Mutating a nanobody against ribosome-binding factor A

The nanobody covers a patch of ribosome-binding factor A from Oscillospiraceae where a short strand meets nearby helices. Much of this surface is hydrophobic, with acidic residues in the loops along one side.

Target: MASTKIERLNEDIKRELISIVSQMKDPRLDCFLTIMRVETAPDLTNAKVHISVLEGDQACEDAIKALKKGQGFIRGELSKRLHIKRSPEFTFVKDEGAAYAQKINEILRNINKNDN

Starting nanobody: EVQLVESGGGLVQPGGSLRLSCAASGGTVGGKGTGWFRQAPGKEREFVAAINLRAGYTAYADSVKGRFTISADNSKNTAYLQMNSLKPEDTAVYYCAKRSRADHLDWGQGTLVTVSS

Predicted structure:
């Protein structure tokens, strides 16, 4: 089996990122944005975050720019919430593996998968 | 808790127009993404249009581009869908949805649009 420690970290990061991003004030983040998955490197130094934005590719690229600009804030909040000394450096990318219908289905399910 | 109430649905002839409204109460339509979805009988719910009020983005499904226009009025806490050049295939229950907090959507009850001669 893959490391359950890395898989657990990915889910914890995803949950906290959703919350952190919801608190950010940049208007480019006020869209139908979904964090599809988080992939943390085995050495814990980097993580790739796959983003889907229903409004389209331009809105997604602008959201990614906003997230990238806010990386210091995001990493600081994440370290505090997860009680870790250093957060991985995040690379935010457009999710290329999800079809449009899959993006819609995620939104339509109204998922509170984290704790609820 | 945000409540969304759609209105403006009805029976219209092909080529006609309707304007749907989505009024929010217990929250605001601004600051988070707001959109319209629809579900025809026997089909899956599909995306129609979305607006990001603060960033000014609008997005449309290919099937409605050029015919439908989404807008919003912050002072009335209401989003609108202007539907022109309606076709029988636009017949569906139209739902308003709003991204509330975290990874969560609030939905309206739906309003029926029937396009038929």
């Amino acid at each position: 089996m893959a490391s359950t420690k890395i898989e657990r970290l990915n889910e914890d990061i995803k949950r906290e990122l959703i919350s952190i991003v919801s608190q950010m004030k940049d208007p480019r983040l006020d869209c139908f944005l979904t964090i599809m998955r988080v992939e943390t490197a085995p050495d814990l130094t980097n993580a790739k975050v796959h983003i889907s934005v229903l409004e389209g590719d331009q809105a997604c690229e602008d959201a990614i720019k906003a997230l990238k600009k806010g990386q210091g804030f995001i990493r600081g909040e994440l370290s505090k919430r997860l009680h870790i000394k250093r957060s991985p450096e995040f690379t935010f990318v457009k999710d290329e593996g999800a079809a449009y219908a899959q993006k819609i289905n995620e939104i339509l399910r109204n998922i509170n998968k984290n704790d609820n | 808790e945000v409540q969304l109430v759609e209105s403006g649905g009805g029976l219209v002839q092909p080529g006609g127009s309707l304007r749907l409204s989505c009024a929010a109460s217990g929250g605001t339509v601004g600051g988070k993404g707001t959109g319209w979805f629809r579900q025809a009988p026997g089909k899956e719910r599909e995306f129609v249009a979305a607006i990001n009020l603060r960033a000014g983005y609008t997005a449309y499904a290919d099937s409605v581009k050029g015919r439908f226009t989404i807008s919003a009025d912050n002072s009335k806490n209401t989003a609108y869908l202007q539907m022109n050049s309606l076709k029988p295939e636009d017949t569906a229950v139209y739902y308003c949805a709003k991204r509330s907090r975290a990874d969560h959507l609030d939905w309206g009850q739906g309003t029926l649009v029937t396009v038929s001669s």

Residues are numbered sequentially along each chain, not by an antibody scheme. All structures here are computed, and each change in binding is a structure prediction model's assessment of the interface, with nothing measured.

At the start, CDR2 faces the target's Pro27, Asp30, Phe32 and Glu55, while CDR3 reaches Ile18, Ser22, Phe32 and Ile107. The framework covers the target's Leu54, Ile104 and Leu108. Every mutation is in the nanobody, and each variant is built on and compared with the reference, the best design so far.

1. G33A+A102V. Gly33 in CDR1 only grazes the target's Asp30 and Phe32, and Ala102 in CDR3 makes a backbone hydrogen bond to the target's Ser22. The pair is predicted to strengthen binding and becomes the reference. Ala33 rests against Cys31 and Phe32, and its backbone bonds to Asp30. Val102 keeps the Ser22 bond and nestles among Ile18, Val21, Leu33 and Ile35. Filling that hydrophobic hollow looks useful, but either mutation could be responsible.

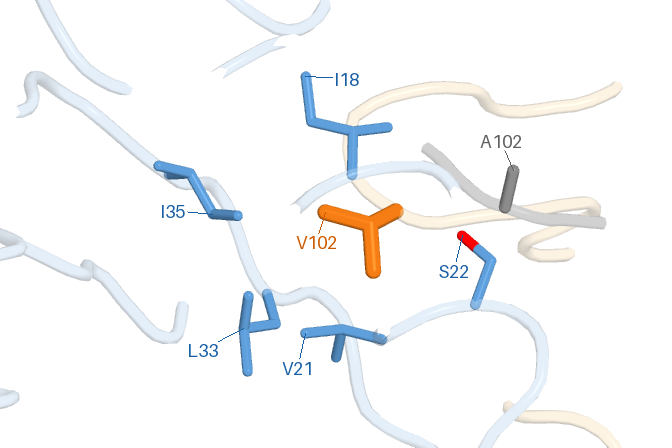
A102V beside the target's Ile18, Val21, Ser22, Leu33 and Ile35, with the old side chain gray, the new one orange and target residues blue. Here and below, any dashes link polar atoms that lie close in one sampled model; some don't hold up in repeat predictions, and the text doesn't count them.

2. D103Y+L105G. Both are in CDR3. Asp103 touches the target's Ile18 and Thr34, pairs its backbone with Leu33, and hydrogen-bonds to the Ile35 backbone and to Asn110. Leu105 lies against the target's Phe32 and Ile107. This variant ranks lower and is dropped. The pose shifts, leaving Tyr103 against Ser22 and Gly105 hardly reaching Asp115. Losing the strand pairing, the hydrophobic side chain or both could account for the decline.

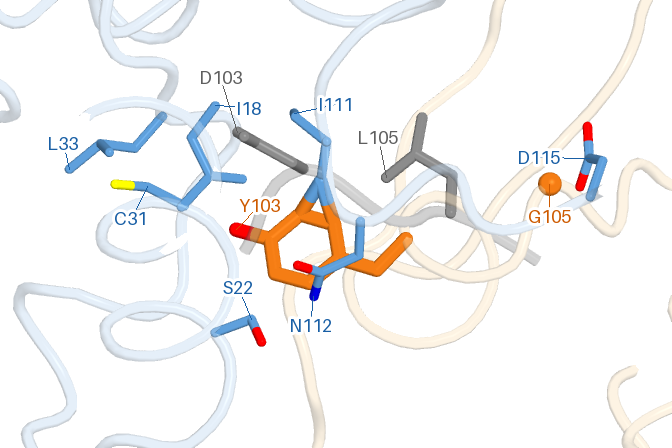
D103Y+L105G, with the old binder overlaid on the new pose, near target residues including Ile18, Ser22, Leu33 and Asp115.

3. G31M. Gly31 in CDR1 makes only glancing contact with the target's Asp30. The mutation is predicted to be neutral, so the reference stands. Met31 is just as peripheral, and its long side chain apparently finds no surface to bury itself against.

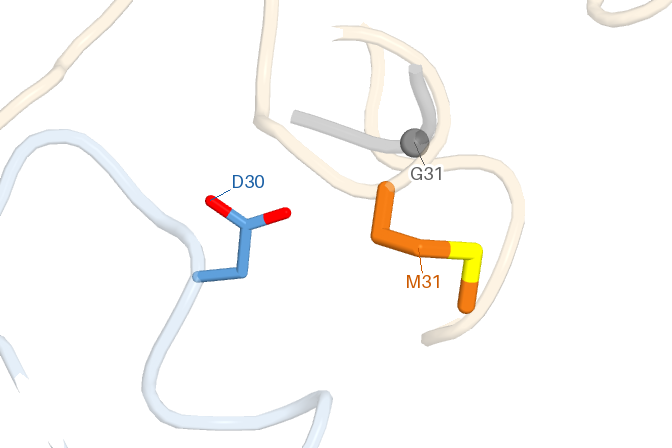
G31M and the target's Asp30.

4. A33S+D103P. Ala33 sits against the target's Cys31 and Phe32 and bonds to Asp30, while Asp103 holds the strand from Leu33 to Ile35. The model finds this variant less likely to bind, and it is set aside. Ser33 keeps the alanine's partners and adds a hydrogen bond to Glu55, but Pro103 touches only Asn110. Proline has no backbone NH to offer a strand, making it the likelier culprit, although the two mutations are not separated.

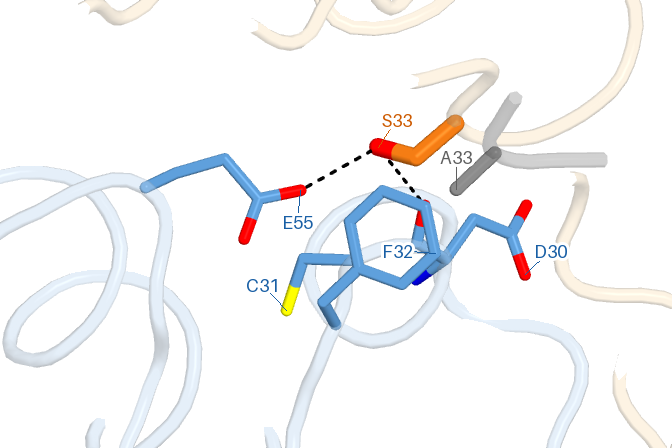
A33S with the target's Asp30, Cys31, Phe32 and Glu55.

5. L105M. Leu105 contacts the target's Phe32 and Ile107. Methionine is predicted to be beneficial and is carried forward. It touches the same residues, so the contacts alone do not explain the gain. Its flexible, unbranched chain may settle more comfortably between the aromatic ring and the helix.

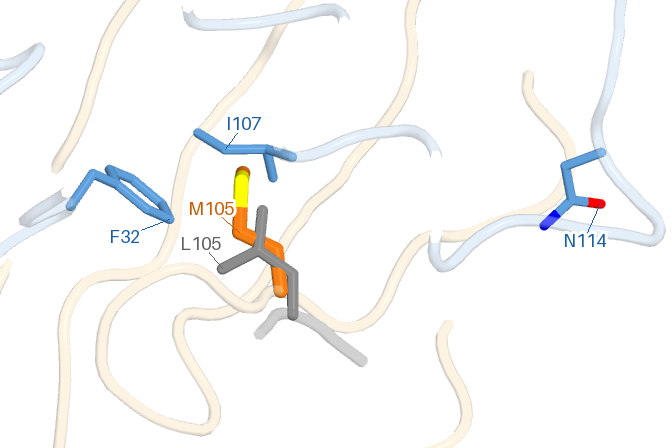
L105M with the target's Phe32, Ile107 and Asn114.

6. N52G+Y57L. In CDR2, Asn52 hydrogen-bonds to the backbone of the target's Asp30, and Tyr57 both leans on and hydrogen-bonds to the target's Glu55. Together the mutations are expected to hurt badly, and neither is kept. Gly52 scarcely meets the target, and Leu57 touches Glu55 and Ala59 without a hydrogen bond. The nanobody's Ala33 also loses its backbone pairing with Asp30, and Arg99 loses its salt bridge there, suggesting a looser grip on that whole loop.

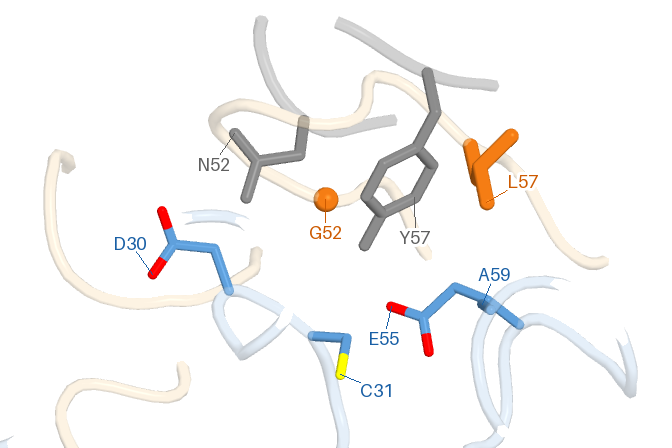
N52G+Y57L with the target's Asp30, Cys31, Glu55 and Ala59.

7. D103N. Asp103 contacts the target's Ile18 and Thr34 and hydrogen-bonds to the backbone at Leu33 and Ile35. The mutation is predicted to strengthen binding greatly, giving a new reference. Asn103 has the same contacts, so the explanation has to be inferred. Asparagine keeps nearly the same shape while shedding a charge that may be costly to bury. Its amide can also donate hydrogen bonds, which a charged aspartate side chain cannot.

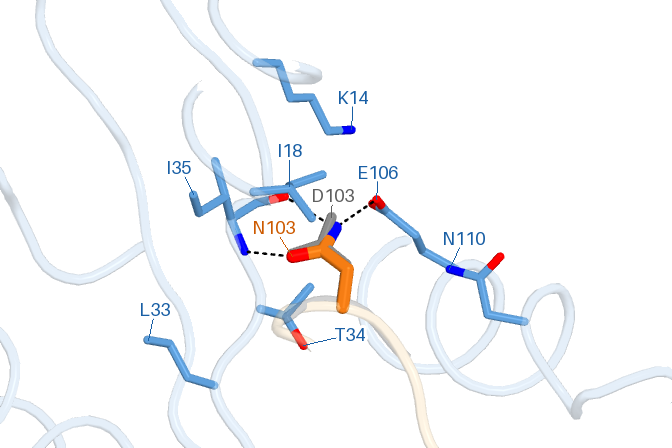
D103N among the target's Lys14, Ile18, Leu33, Thr34, Ile35, Glu106 and Asn110.

8. N103R. Asn103 lies against the target's Ile18 and Thr34, bonded to the backbone of Leu33 and Ile35. With arginine the design ranks far lower, and asparagine stays. Arg103 gives up all those contacts and touches Asn114 instead. A long, charged side chain probably cannot fit where the compact amide sits.

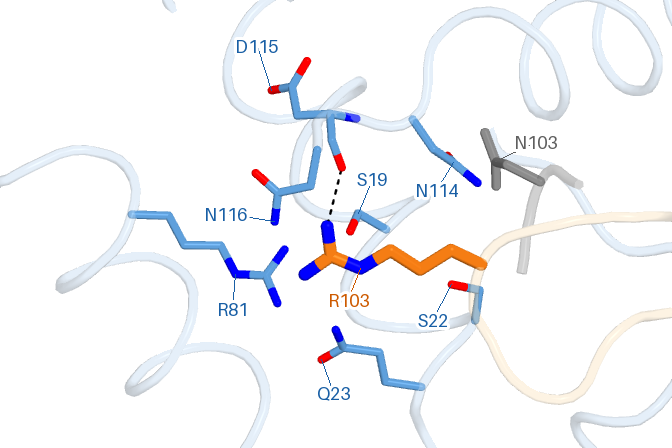
N103R, with the old binder overlaid on the new pose, near target residues including Ser22, Gln23 and Asn114.

9. N103K. Lysine replaces the same asparagine, the one paired with the target's strand and touching Ile18. The predicted effect is strongly deleterious, and the reference is unchanged. Lys103 only brushes Ile111, and the nanobody's Arg99 loses its hold on Phe32 and its salt bridge to Asp30. Taken with arginine, this suggests that removing the negative charge pays only when the side chain stays small and neutral.

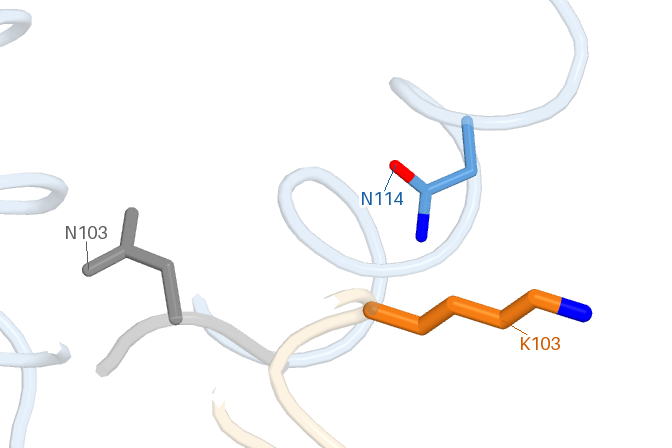
N103K and the target's Asn114.

10. Y57S. Tyr57 rests on the target's Glu55 and hydrogen-bonds to it. Predicted binding is about the same, and the mutation is not adopted. Ser57 has no consistent target contact, and the salt bridge from the nanobody's Arg99 to Asp30 disappears too. Neither interaction seems essential here. This points toward N52G, or the particular pairing with leucine, as the trouble in variant 6.

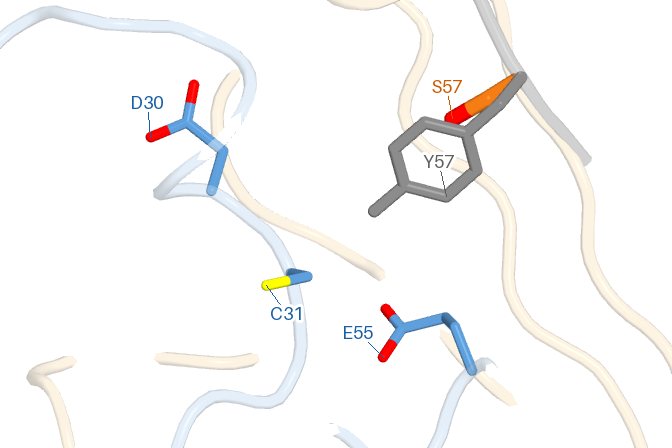
Y57S with the target's Asp30, Cys31 and Glu55.

11. S100G+V102I. Ser100 in CDR3 makes no lasting target contact, while Val102 occupies the hollow formed by the target's Ile18, Val21, Ser22, Leu33 and Ile35. This combination is predicted to weaken binding and is discarded. Gly100 is also out of contact, and Ile102 keeps most of the valine's partners, including the backbone bond to Ser22. The contacts give no clear cause: isoleucine may crowd the hollow, or glycine may make the loop too flexible.

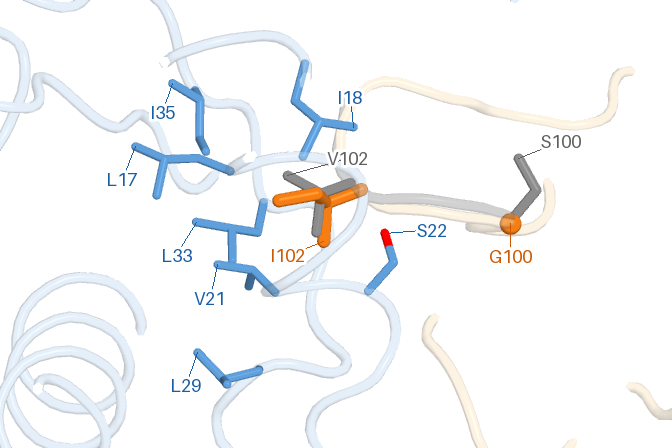
S100G+V102I near target residues including Ile18, Val21, Ser22, Leu33 and Ile35.

12. A33V+V102Y. Ala33 pairs its backbone with the target's Asp30 and touches Cys31 and Phe32, and Val102 fills the hollow by the target's Ile18. By the model, the variant is much less likely to bind, so both original residues stay. Val33 remains against the same loop, but Tyr102 leaves the hollow for Gln23. The nanobody's Arg99 also loses its bonds to Asp30 and Cys31. The ring is probably too large for the site, though Val33 may share the blame.

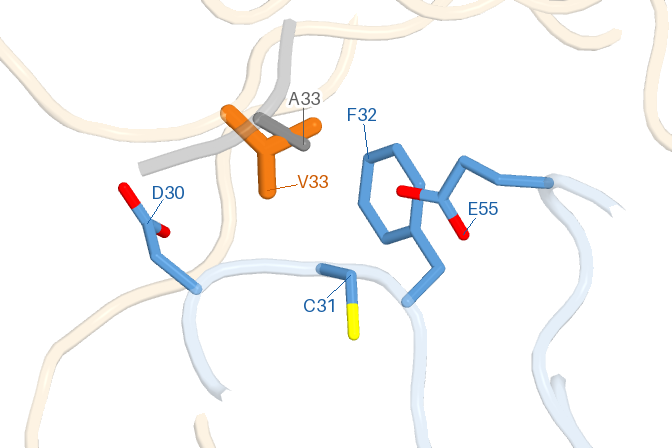
A33V with the target's Asp30, Cys31, Phe32 and Glu55.

13. R54Y+Y57H. Arg54 in CDR2 lies on the target's Pro27 and forms a salt bridge with Asp30, while Tyr57 bonds to the target's Glu55. The pair ranks far below the reference and is dropped. Tyr54 keeps the Pro27 contact but cannot form a salt bridge, and His57 moves to Ala59. The backbone pairing of Ala33 with Asp30 is lost as well. Since position 57 tolerates serine, suspicion falls on losing the arginine, though that mutation is not tested alone.

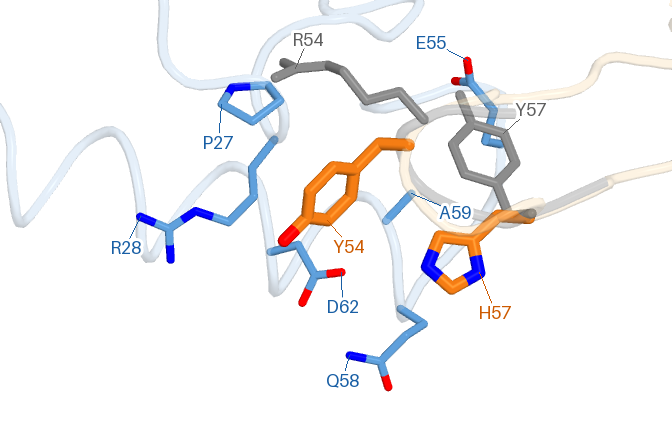
R54Y+Y57H, with the old binder overlaid on the new pose, near target residues including Pro27, Glu55 and Ala59.

14. T34N. Thr34 in the nanobody's CDR1 has only a marginal contact with the target's Phe32. Asparagine is expected to hurt and is not retained. Its contact is equally marginal, while the nanobody's Arg45 comes away from Leu108 and Arg99 sits less closely against Asp30. The effect may be indirect, with the branched threonine supporting the local structure better.

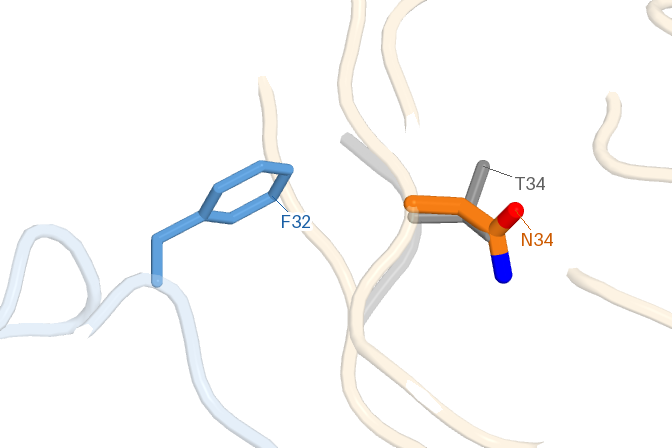
T34N and the target's Phe32.

15. N52L+A55L. Asn52 hydrogen-bonds to the backbone of the target's Asp30, and Ala55 in CDR2 touches the target's Pro27. The outcome is predicted to be neutral, so the reference remains. Leu52 lies against Asp30 and Cys31, and Leu55 spans Pro27 and Arg28. The added packing may offset the lost hydrogen bond. Alongside variant 6, this hints that having a side chain at 52 matters more than that particular bond.

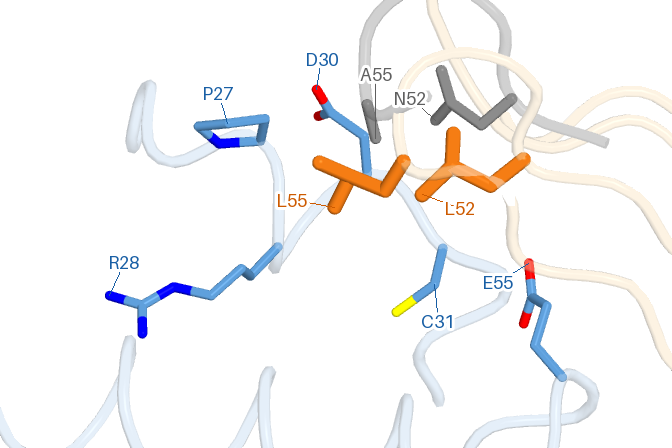
N52L+A55L with the target's Pro27, Arg28, Asp30, Cys31 and Glu55.

16. A50R. Ala50 in CDR2 sits against the target's Phe32 and Glu55. Arginine is predicted to weaken binding and is left out. It keeps both contacts and adds a salt bridge to Glu55, but the nanobody's Ala33 and Asn52 lose their bonds to the Asp30 backbone. Its bulk likely disturbs the neighboring loop contacts by more than the new charge pair repays.

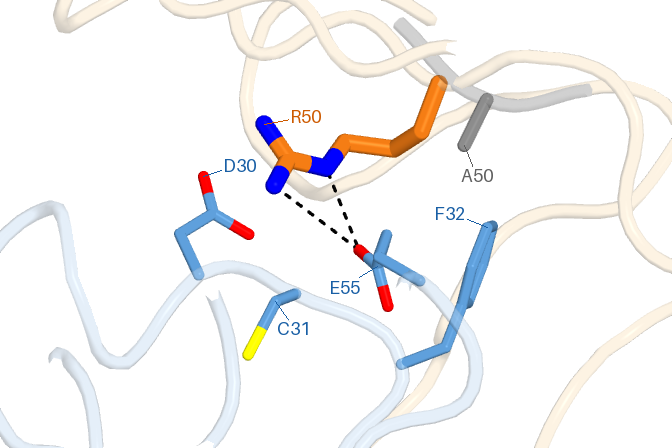
A50R with the target's Asp30, Cys31, Phe32 and Glu55.

The best design is variant 7, which carries G33A+A102V+D103N+L105M. It ranks far higher than the starting nanobody and has a confidently predicted interface.

Final nanobody: EVQLVESGGGLVQPGGSLRLSCAASGGTVGGKATGWFRQAPGKEREFVAAINLRAGYTAYADSVKGRFTISADNSKNTAYLQMNSLKPEDTAVYYCAKRSRVNHMDWGQGTLVTVSS

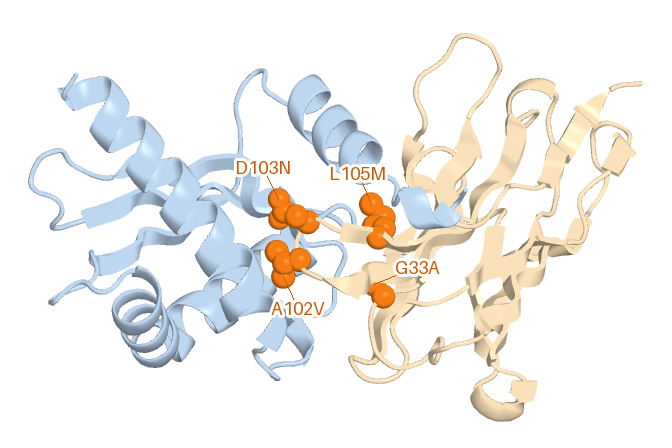
The final complex, with the target pale blue, the nanobody pale orange and side chains that differ from the start shown as orange spheres.

For this target, the predictions favor a closely fitted CDR3. Position 102 suits a compact hydrophobic residue, valine, in the hollow by the target's Ile18, Val21, Leu33 and Ile35. Position 103 suits a small neutral amide that preserves the bonds to the target's strand, and methionine is preferred to leucine at 105, against Phe32 and Ile107.

Around the target's Asp30 loop, the favored design has alanine at nanobody positions 33 and 50, a side chain at 52, and arginines at 54 and 99 facing the acid. Framework residues Phe37, Arg45, Phe47 and Trp107 complete the cover over the target's Leu54 and Leu108. Nanobody positions 31 and 57 appear more forgiving.

The model disfavors long positive side chains at 103, arginine at 50 and asparagine at 34. Judging only from paired mutations, it is also worth avoiding tyrosine at 54, 102 or 103, proline at 103, and glycine at 52 or 105.